Client: The target is the phosphocarrier protein HPr from the Terrabacteria group: MIETTVTIREKVGLHARPAADLVQLAAKLPCRITVEAGGKKADAKSILQVMALGIKFGQDLTVRADGEGEAAALEQIVALLGAEQ

My starting design is a 94-residue minibinder: SNEDLNTVINSLEQFVDLLFPPGSVRDVYREIRRVRREVGRMSLDEFEREMLRIIRMLRRIAERLGDRELVRKVELLERVIRQMIREVRELEAQ

This is the structural model for those sequences.
């Protein structure tokens, strides 16, 4: 299991398109992806849970990858979140 | 659960807040408030119909504004809302 923290710089936060993109990528990955902000955790493979986080501009999002290919998975997720900024 | 359905309502409302001119969506806000008041008494099927009806209202407004990007964003919103409701159905079936 590995983790890192990303500050969300997308003005709309993690909403609709960024959330959908995250869920689509996570669904292709072979490991468990968990995201956390403001004391709430979400399975990154679940659009319901990701939208429930309600992440806004400027908030920190902790991304955890656990399992097969966790290092490559974490790198891809961080790259996606950075590109959306 | 009602918490999950409120998440769906909140997601729709946030989309409206961020993307639509306030004067263009007064009827939409009224309908969102009504659904929020009534959600505890709705079946999941009723809830889905109401959410899709509100999304159709938004599509018509975006079309009248002549904003093709906004129409595409409403289409994306519909897909997201349907996926969220599908997950709620799956949770209730377990």
């Amino acid at each position: 299991m590995i983790e890192t923290t990303v500050t969300i710089r997308e003005k709309v936060g993690l909403h609709a398109r960024p959330a959908a993109d995250l869920v689509q990528l996570a669904a292709k990955l072979p490991c468990r992806i968990t995201v956390e902000a403001g004391g709430k955790k979400a399975d990154a493979k679940s659009i319901l849970q990701v939208m429930a986080l309600g992440i806004k501009f400027g908030q920190d999002l902790t991304v955890r990858a656990d399992g097969e290919g966790e290092a490559a998975a974490l790198e891809q997720i961080v790259a996606l979140l950075g590109a959306e900024q | 659960s009602n918490e999950d359905l409120n998440t769906v309502i909140n997601s729709l409302e946030q989309f409206v807040d961020l993307l639509f001119p306030p004067g263009s969506v007064r009827d939409v806000y009224r309908e969102i408030r009504r659904v929020r008041r009534e959600v505890g008494r709705m079946s999941l099927d009723e809830f889905e119909r109401e959410m899709l009806r509100i999304i159709r209202m938004l599509r018509r407004i975006a079309e009248r504004l002549g904003d093709r990007e906004l129409v595409r964003k409403v289409e994306l919103l519909e897909r997201v809302i349907r996926q969220m409701i599908r997950e709620v159905r799956e949770l209730e079936a377990q």

How does it sit?

Consultant: The structures and binding effects are computed, not measured, and may be mistaken. The binder uses helices 1 and 4. On helix 4, Glu87 hydrogen-bonds to the target's Ser46 and the backbone of Ile47 and Leu48. The binder's Met84 rests against target residues Ile47, Leu48 and Met51. Around it, Val80 and Gln83 touch the target's Ile47, Val88 its Leu48, and Leu76 its Arg17. On helix 1, Asp4 meets the target's Leu48, Thr7 its Leu48 and Ala52, and Leu18 its Val12.

Client: What happens in the first step, with binder mutations Q83I and M84G?

Consultant: The pair underperforms the start in silico. Ile83 still meets the target's Ile47, but Gly84 only grazes the hydrophobic patch that methionine covered. Lost packing and glycine's weak helix preference probably outweigh new contacts from helix 1 to the target's Met51 and Val12.

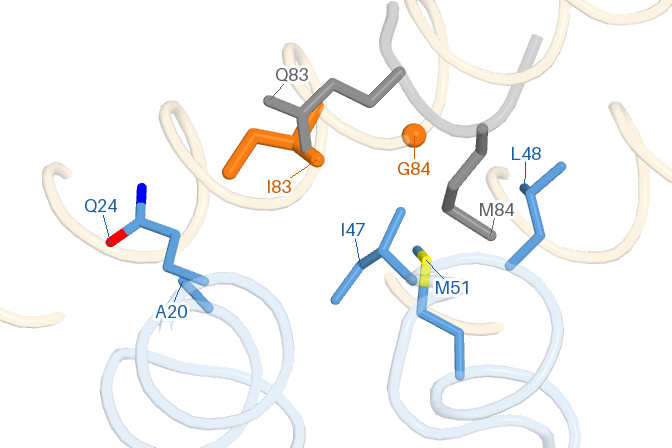
M84G and Q83I near target Ile47, Leu48 and Met51, with old side chains gray, new ones orange and target residues blue. Each close-up shows one of several predicted models, with close polar atoms joined by dashes; a bond that most other predictions lack is treated as absent in the text.

Client: What about L18W with M84F?

Consultant: That underperforms by a wide margin in silico, with no reliable bound pose. Leu18 lay against the target's Val12 and Met84 against its hydrophobic patch. Rigid aromatic rings may be too bulky at either site.

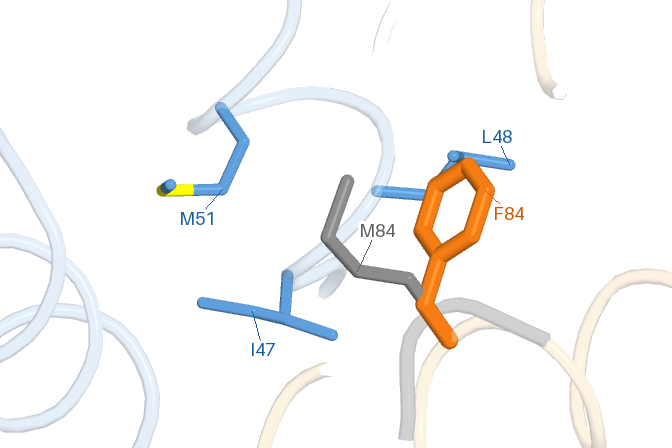
M84F overlaid on the earlier pose, beside target Ile47, Leu48 and Met51.

Client: And Q83H, E87Q and L91K together?

Consultant: They underperform heavily in silico, and the binder's placement becomes uncertain. All three sit near the target's Ile47 or Leu48. Glutamine lacks the negative charge that suits Glu87 to a serine hydroxyl and backbone amides, a plausible cause, though the other mutations may contribute.

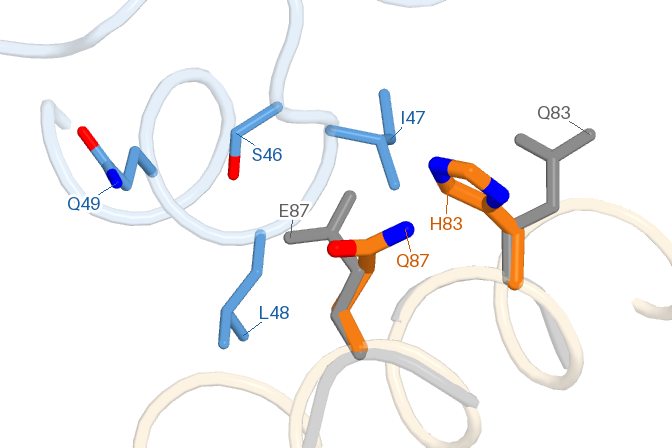
E87Q and Q83H laid onto the earlier pose, with target Ser46 through Gln49.

Client: How do T7I and Q83T fare?

Consultant: In silico, they underperform. Ile7 keeps threonine's contacts with the target's Leu48 and Ala52, and Thr83 still touches its Ile47, so the contacts don't explain the decline.

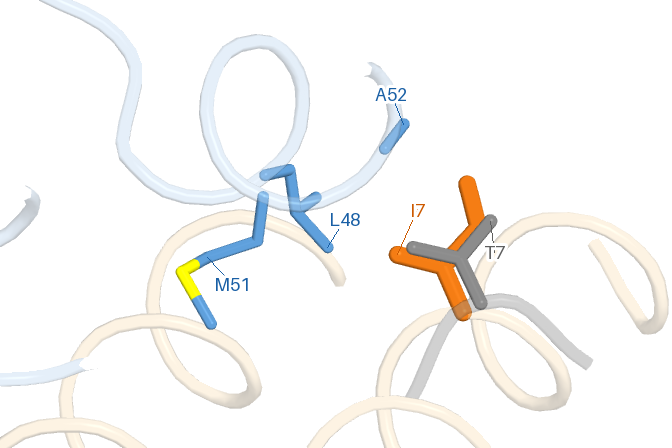
T7I beside target Leu48, Met51 and Ala52.

Client: Suppose the mutations are S11T and E87D?

Consultant: The variant greatly underperforms in silico and has no dependable pose. Ser11 only brushed the target's Met51, whereas Glu87 was hydrogen-bonded. Aspartate keeps the charge but may be too short to reach the same partners, although S11T could also matter.

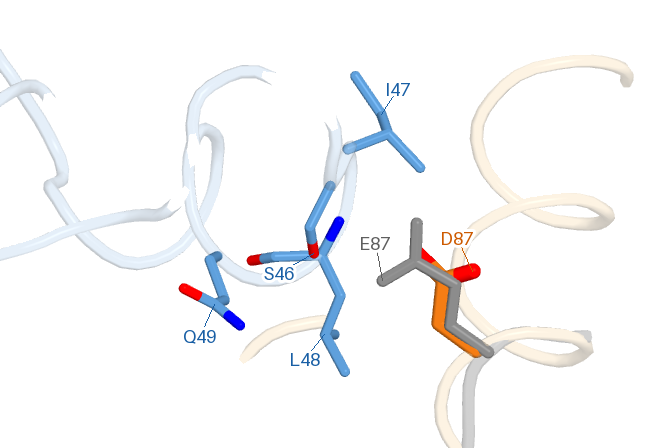
E87D superimposed on the earlier pose, near target Ser46 through Gln49.

Client: What do T7V and L19D do?

Consultant: They underperform sharply in silico, leaving the binding mode unresolved. Valine removes Thr7's hydroxyl near the target's Leu48 and Ala52. Leu19 had no consistent target contact, so a charge there might instead disturb the binder's own packing.

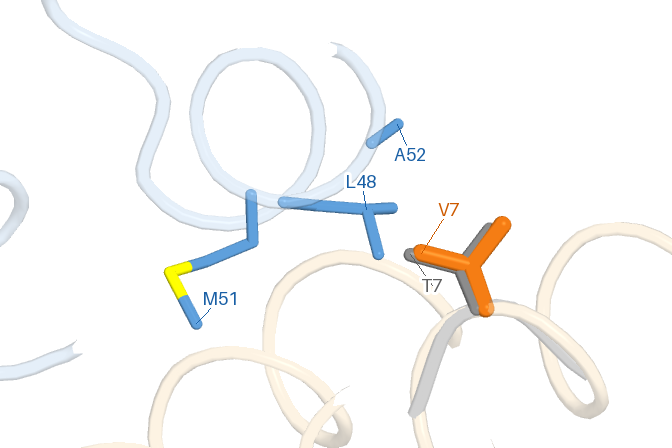
T7V placed on the earlier pose, with target Leu48, Met51 and Ala52.

Client: How about S11A and V88A?

Consultant: This step also underperforms substantially in silico, without a trustworthy pose. Shortening Val88 may uncover the target's Leu48, while Ser11 had little contact to lose, but the pair doesn't separate their effects.

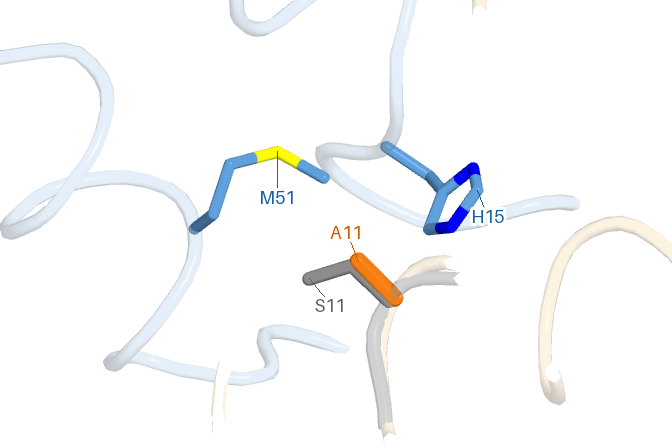
S11A overlaid on the earlier pose, near target His15 and Met51.

Client: And S11V with G23P?

Consultant: It underperforms in silico, so the start remains the working design. Val11 sits more fully against the target's Met51 than serine did. Position 23 makes no lasting target contact either way, but proline could strain helix 2. Either mutation might be responsible.

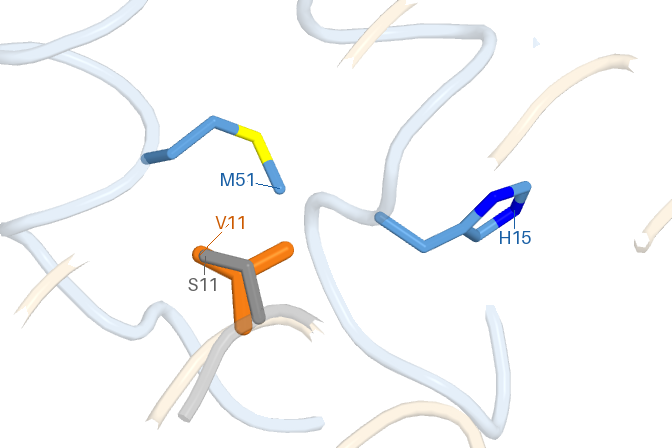
S11V with target His15 and Met51.

Client: What comes of N2V and Q14A?

Consultant: They underperform markedly in silico, and no convincing pose emerges. Neither original residue, both on helix 1, touched the target consistently, so the contacts offer no explanation.

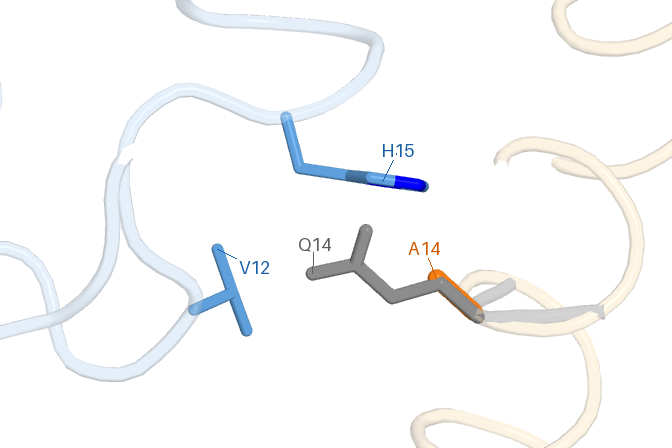
Q14A laid onto the earlier pose, beside target Val12 and His15.

Client: What about S11A with L76F?

Consultant: This pair outperforms the start in silico and becomes the working design. Where Leu76 met only the target's Arg17, Phe76 also covers Ala16 and Ala20, whose small side chains plausibly leave room for a flat ring. Ala11, like serine, just skims the target's Met51. Elsewhere, binder residues Thr7, Gln14 and Leu18 gain contacts with the target's Met51, Val12 and His15 respectively, while Val80 leaves its Ile47. The ring is the likelier contributor, though it isn't isolated. Since alanine is tolerated at 11 here, V88A looks more suspect in the earlier pairing.

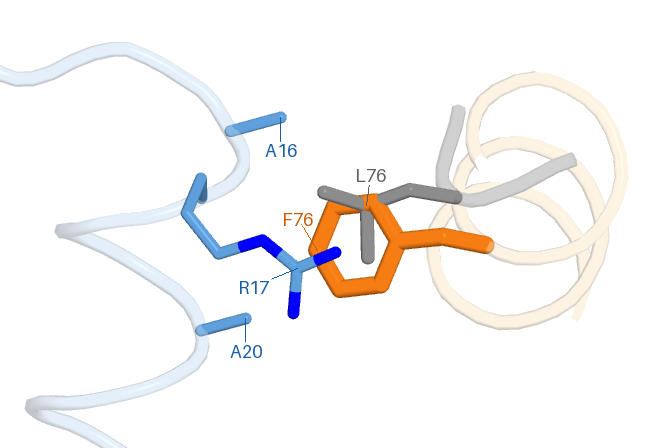
L76F beside target Ala16, Arg17 and Ala20.

Client: From there, how do L19H and L91A fare?

Consultant: They outperform the working design in silico, and both carry forward. Position 19 has no stable target contact before or after, and Ala91 gives up leucine's faint touch on the target's Leu48. The contacts don't account for the gain.

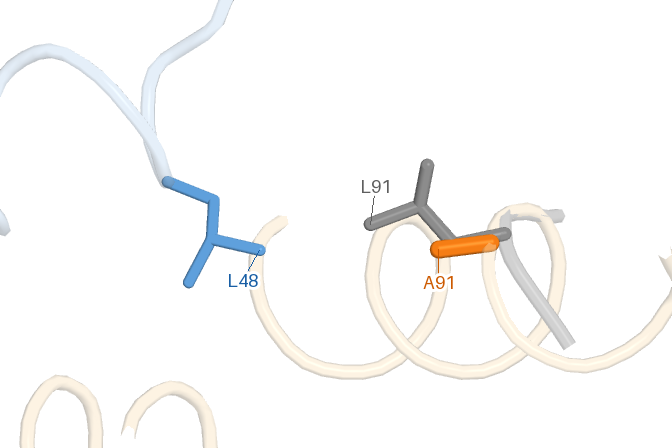
L91A near target Leu48.

Client: And T7M with A11W?

Consultant: In silico the variant underperforms severely, and it can't be placed with confidence. Thr7 fitted against the target's Leu48, Met51 and Ala52, with Ala11 a helical turn away. Enlarging both may crowd helix 1 off that surface.

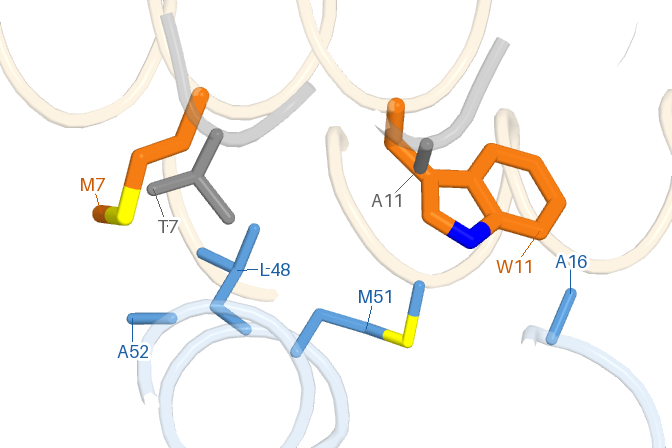
T7M and A11W with target Ala16, Leu48, Met51 and Ala52.

Client: What happens with Q14R, L18F and E87Y?

Consultant: The trio greatly underperforms in silico, with no settled pose. In the working design, Gln14 hydrogen-bonds to the backbone of the target's Val12, and both Gln14 and Leu18 lie against its Val12 and His15. These mutations may disturb that loop contact while replacing Glu87's carboxylate with a bulky neutral ring.

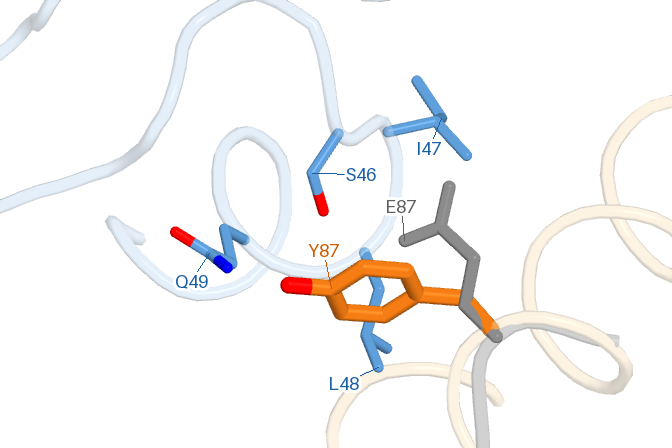
E87Y superimposed on the earlier pose, with target Ser46 through Gln49.

Client: How about Y29R, L65E and L77I?

Consultant: Together they outperform in silico and join the working design. Ile77 lightly touches the target's Ala16, where leucine had no regular contact. Positions 29 and 65, on helices 2 and 3, stay out of the interface. The new charges might suit the binder's own surface, but the contacts explain little.

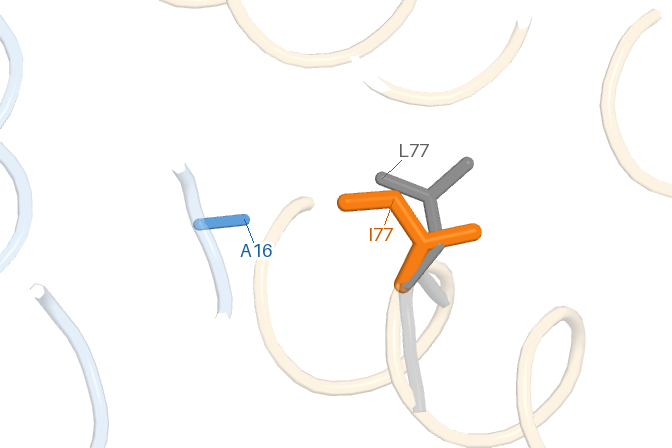
L77I beside target Ala16.

Client: What do L18S and I77L do?

Consultant: They underperform by a large margin in silico. Leu18 rested on the target's His15, whereas serine merely grazes its Val12. Restoring Leu77 removes a light touch on the target's Ala16, which the binder's Val80 now meets. Losing leucine's nonpolar bulk against the loop may be the larger cost.

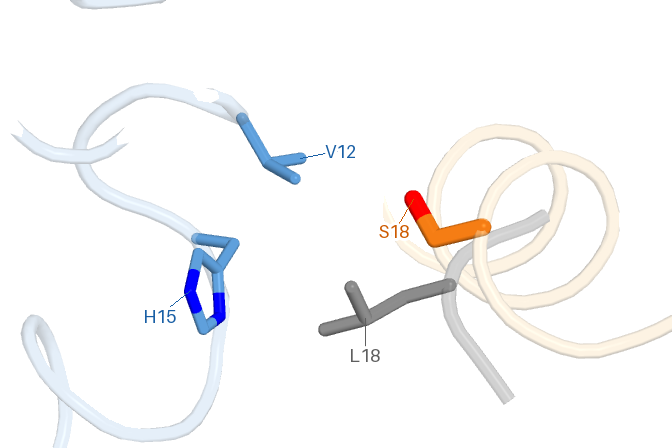
L18S with target Val12 and His15.

Client: And S43T with F76V?

Consultant: That underperforms heavily in silico. Val76 loses the ring's contacts with the target's Ala16, Arg17 and Ala20, and Val80's new packing against its Ala16 and Ile47 apparently can't compensate. Binder position 43 lies in a loop outside the interface, which points toward the missing ring.

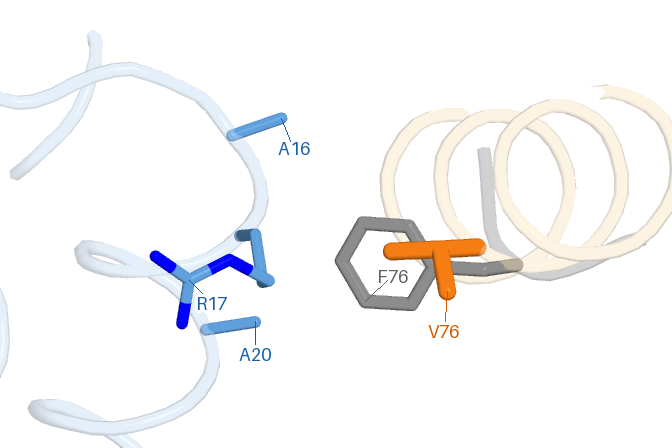
F76V near target Ala16, Arg17 and Ala20.

Client: Suppose the step is F76M with E87A?

Consultant: It underperforms steeply in silico and lacks a credible pose. Methionine gives up Phe76's flat face against the target helix, and alanine can't make Glu87's side-chain hydrogen bonds, so two separate attachment points are probably compromised together.

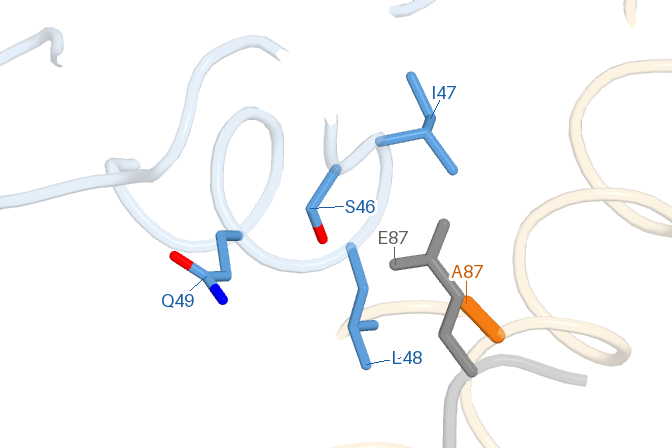
E87A with target Ser46 through Gln49.

Client: What about Q83I and E87R?

Consultant: In silico, they underperform substantially. Ile83 preserves the contact with the target's Ile47, and Arg87 still leans on its Leu48, but the hydrogen bonds to its Ser46 and backbone vanish. Backbone amides at the start of a helix favor an acceptor, and arginine is a positively charged donor, which likely explains much of the loss.

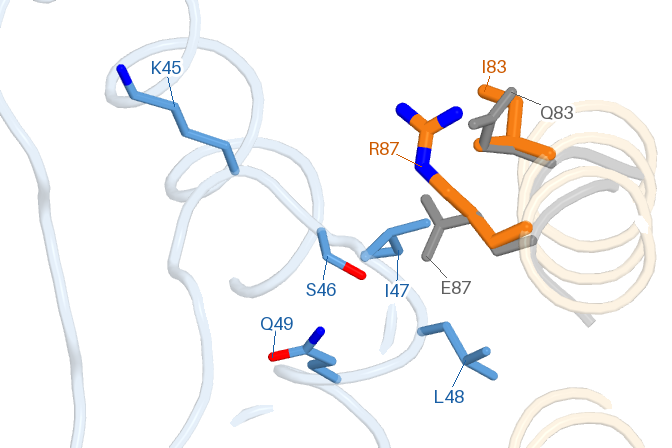
E87R and Q83I beside target Lys45 through Gln49.

Client: How do Q83F and M84V fare?

Consultant: They greatly underperform in silico, leaving the pose in doubt. Short, branched valine may fail to span the target's Ile47, Leu48 and Met51 as Met84 did, while phenylalanine might crowd the spot where Gln83 met that same Ile47.

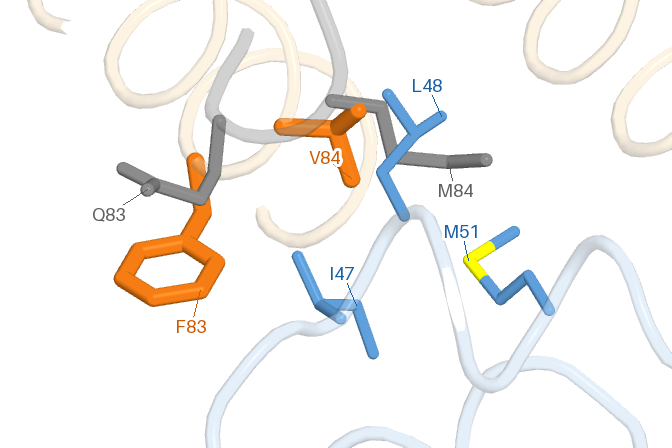
M84V and Q83F with target Ile47, Leu48 and Met51.

Client: Which design is best overall?

Consultant: The one carrying S11A, L19H, Y29R, L65E, L76F, L77I and L91A. It far outperforms the start in silico, and its interface is confidently predicted. Its sequence is: SNEDLNTVINALEQFVDLHFPPGSVRDVRREIRRVRREVGRMSLDEFEREMLRIIRMLRRIAEREGDRELVRKVEFIERVIRQMIREVREAEAQ

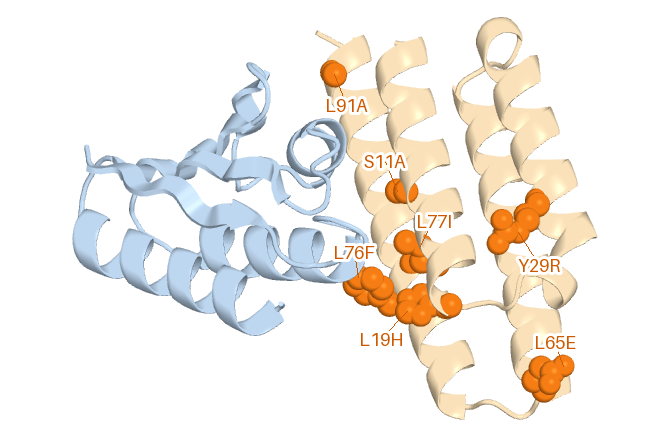
The final complex, with the target pale blue, the binder pale orange and side chains that differ from the start as orange spheres.

Client: So what does this target want from a binder?

Consultant: The predictions favor glutamate at binder position 87, hydrogen-bonded to the target's Ser46 and the backbone of Ile47 and Leu48. Every variant replacing it fares far worse, though each carries other mutations. They also favor flexible, hydrophobic methionine at 84 across the target's Ile47, Leu48 and Met51, flanked by the binder's Gln83, Val88 and Asp4, and an aromatic ring at 76 over the target's Ala16, Arg17 and Ala20.

On helix 1, they favor compact threonine at 7, a small residue at 11, and leucine at 18 against the target's His15 loop. They argue against shortening, neutralizing or reversing the charge of Glu87, shrinking positions 18, 76, 84 or 88, and putting large rings at 11, 18 or 84. Because the mutations come in groups, each of these preferences remains an inference.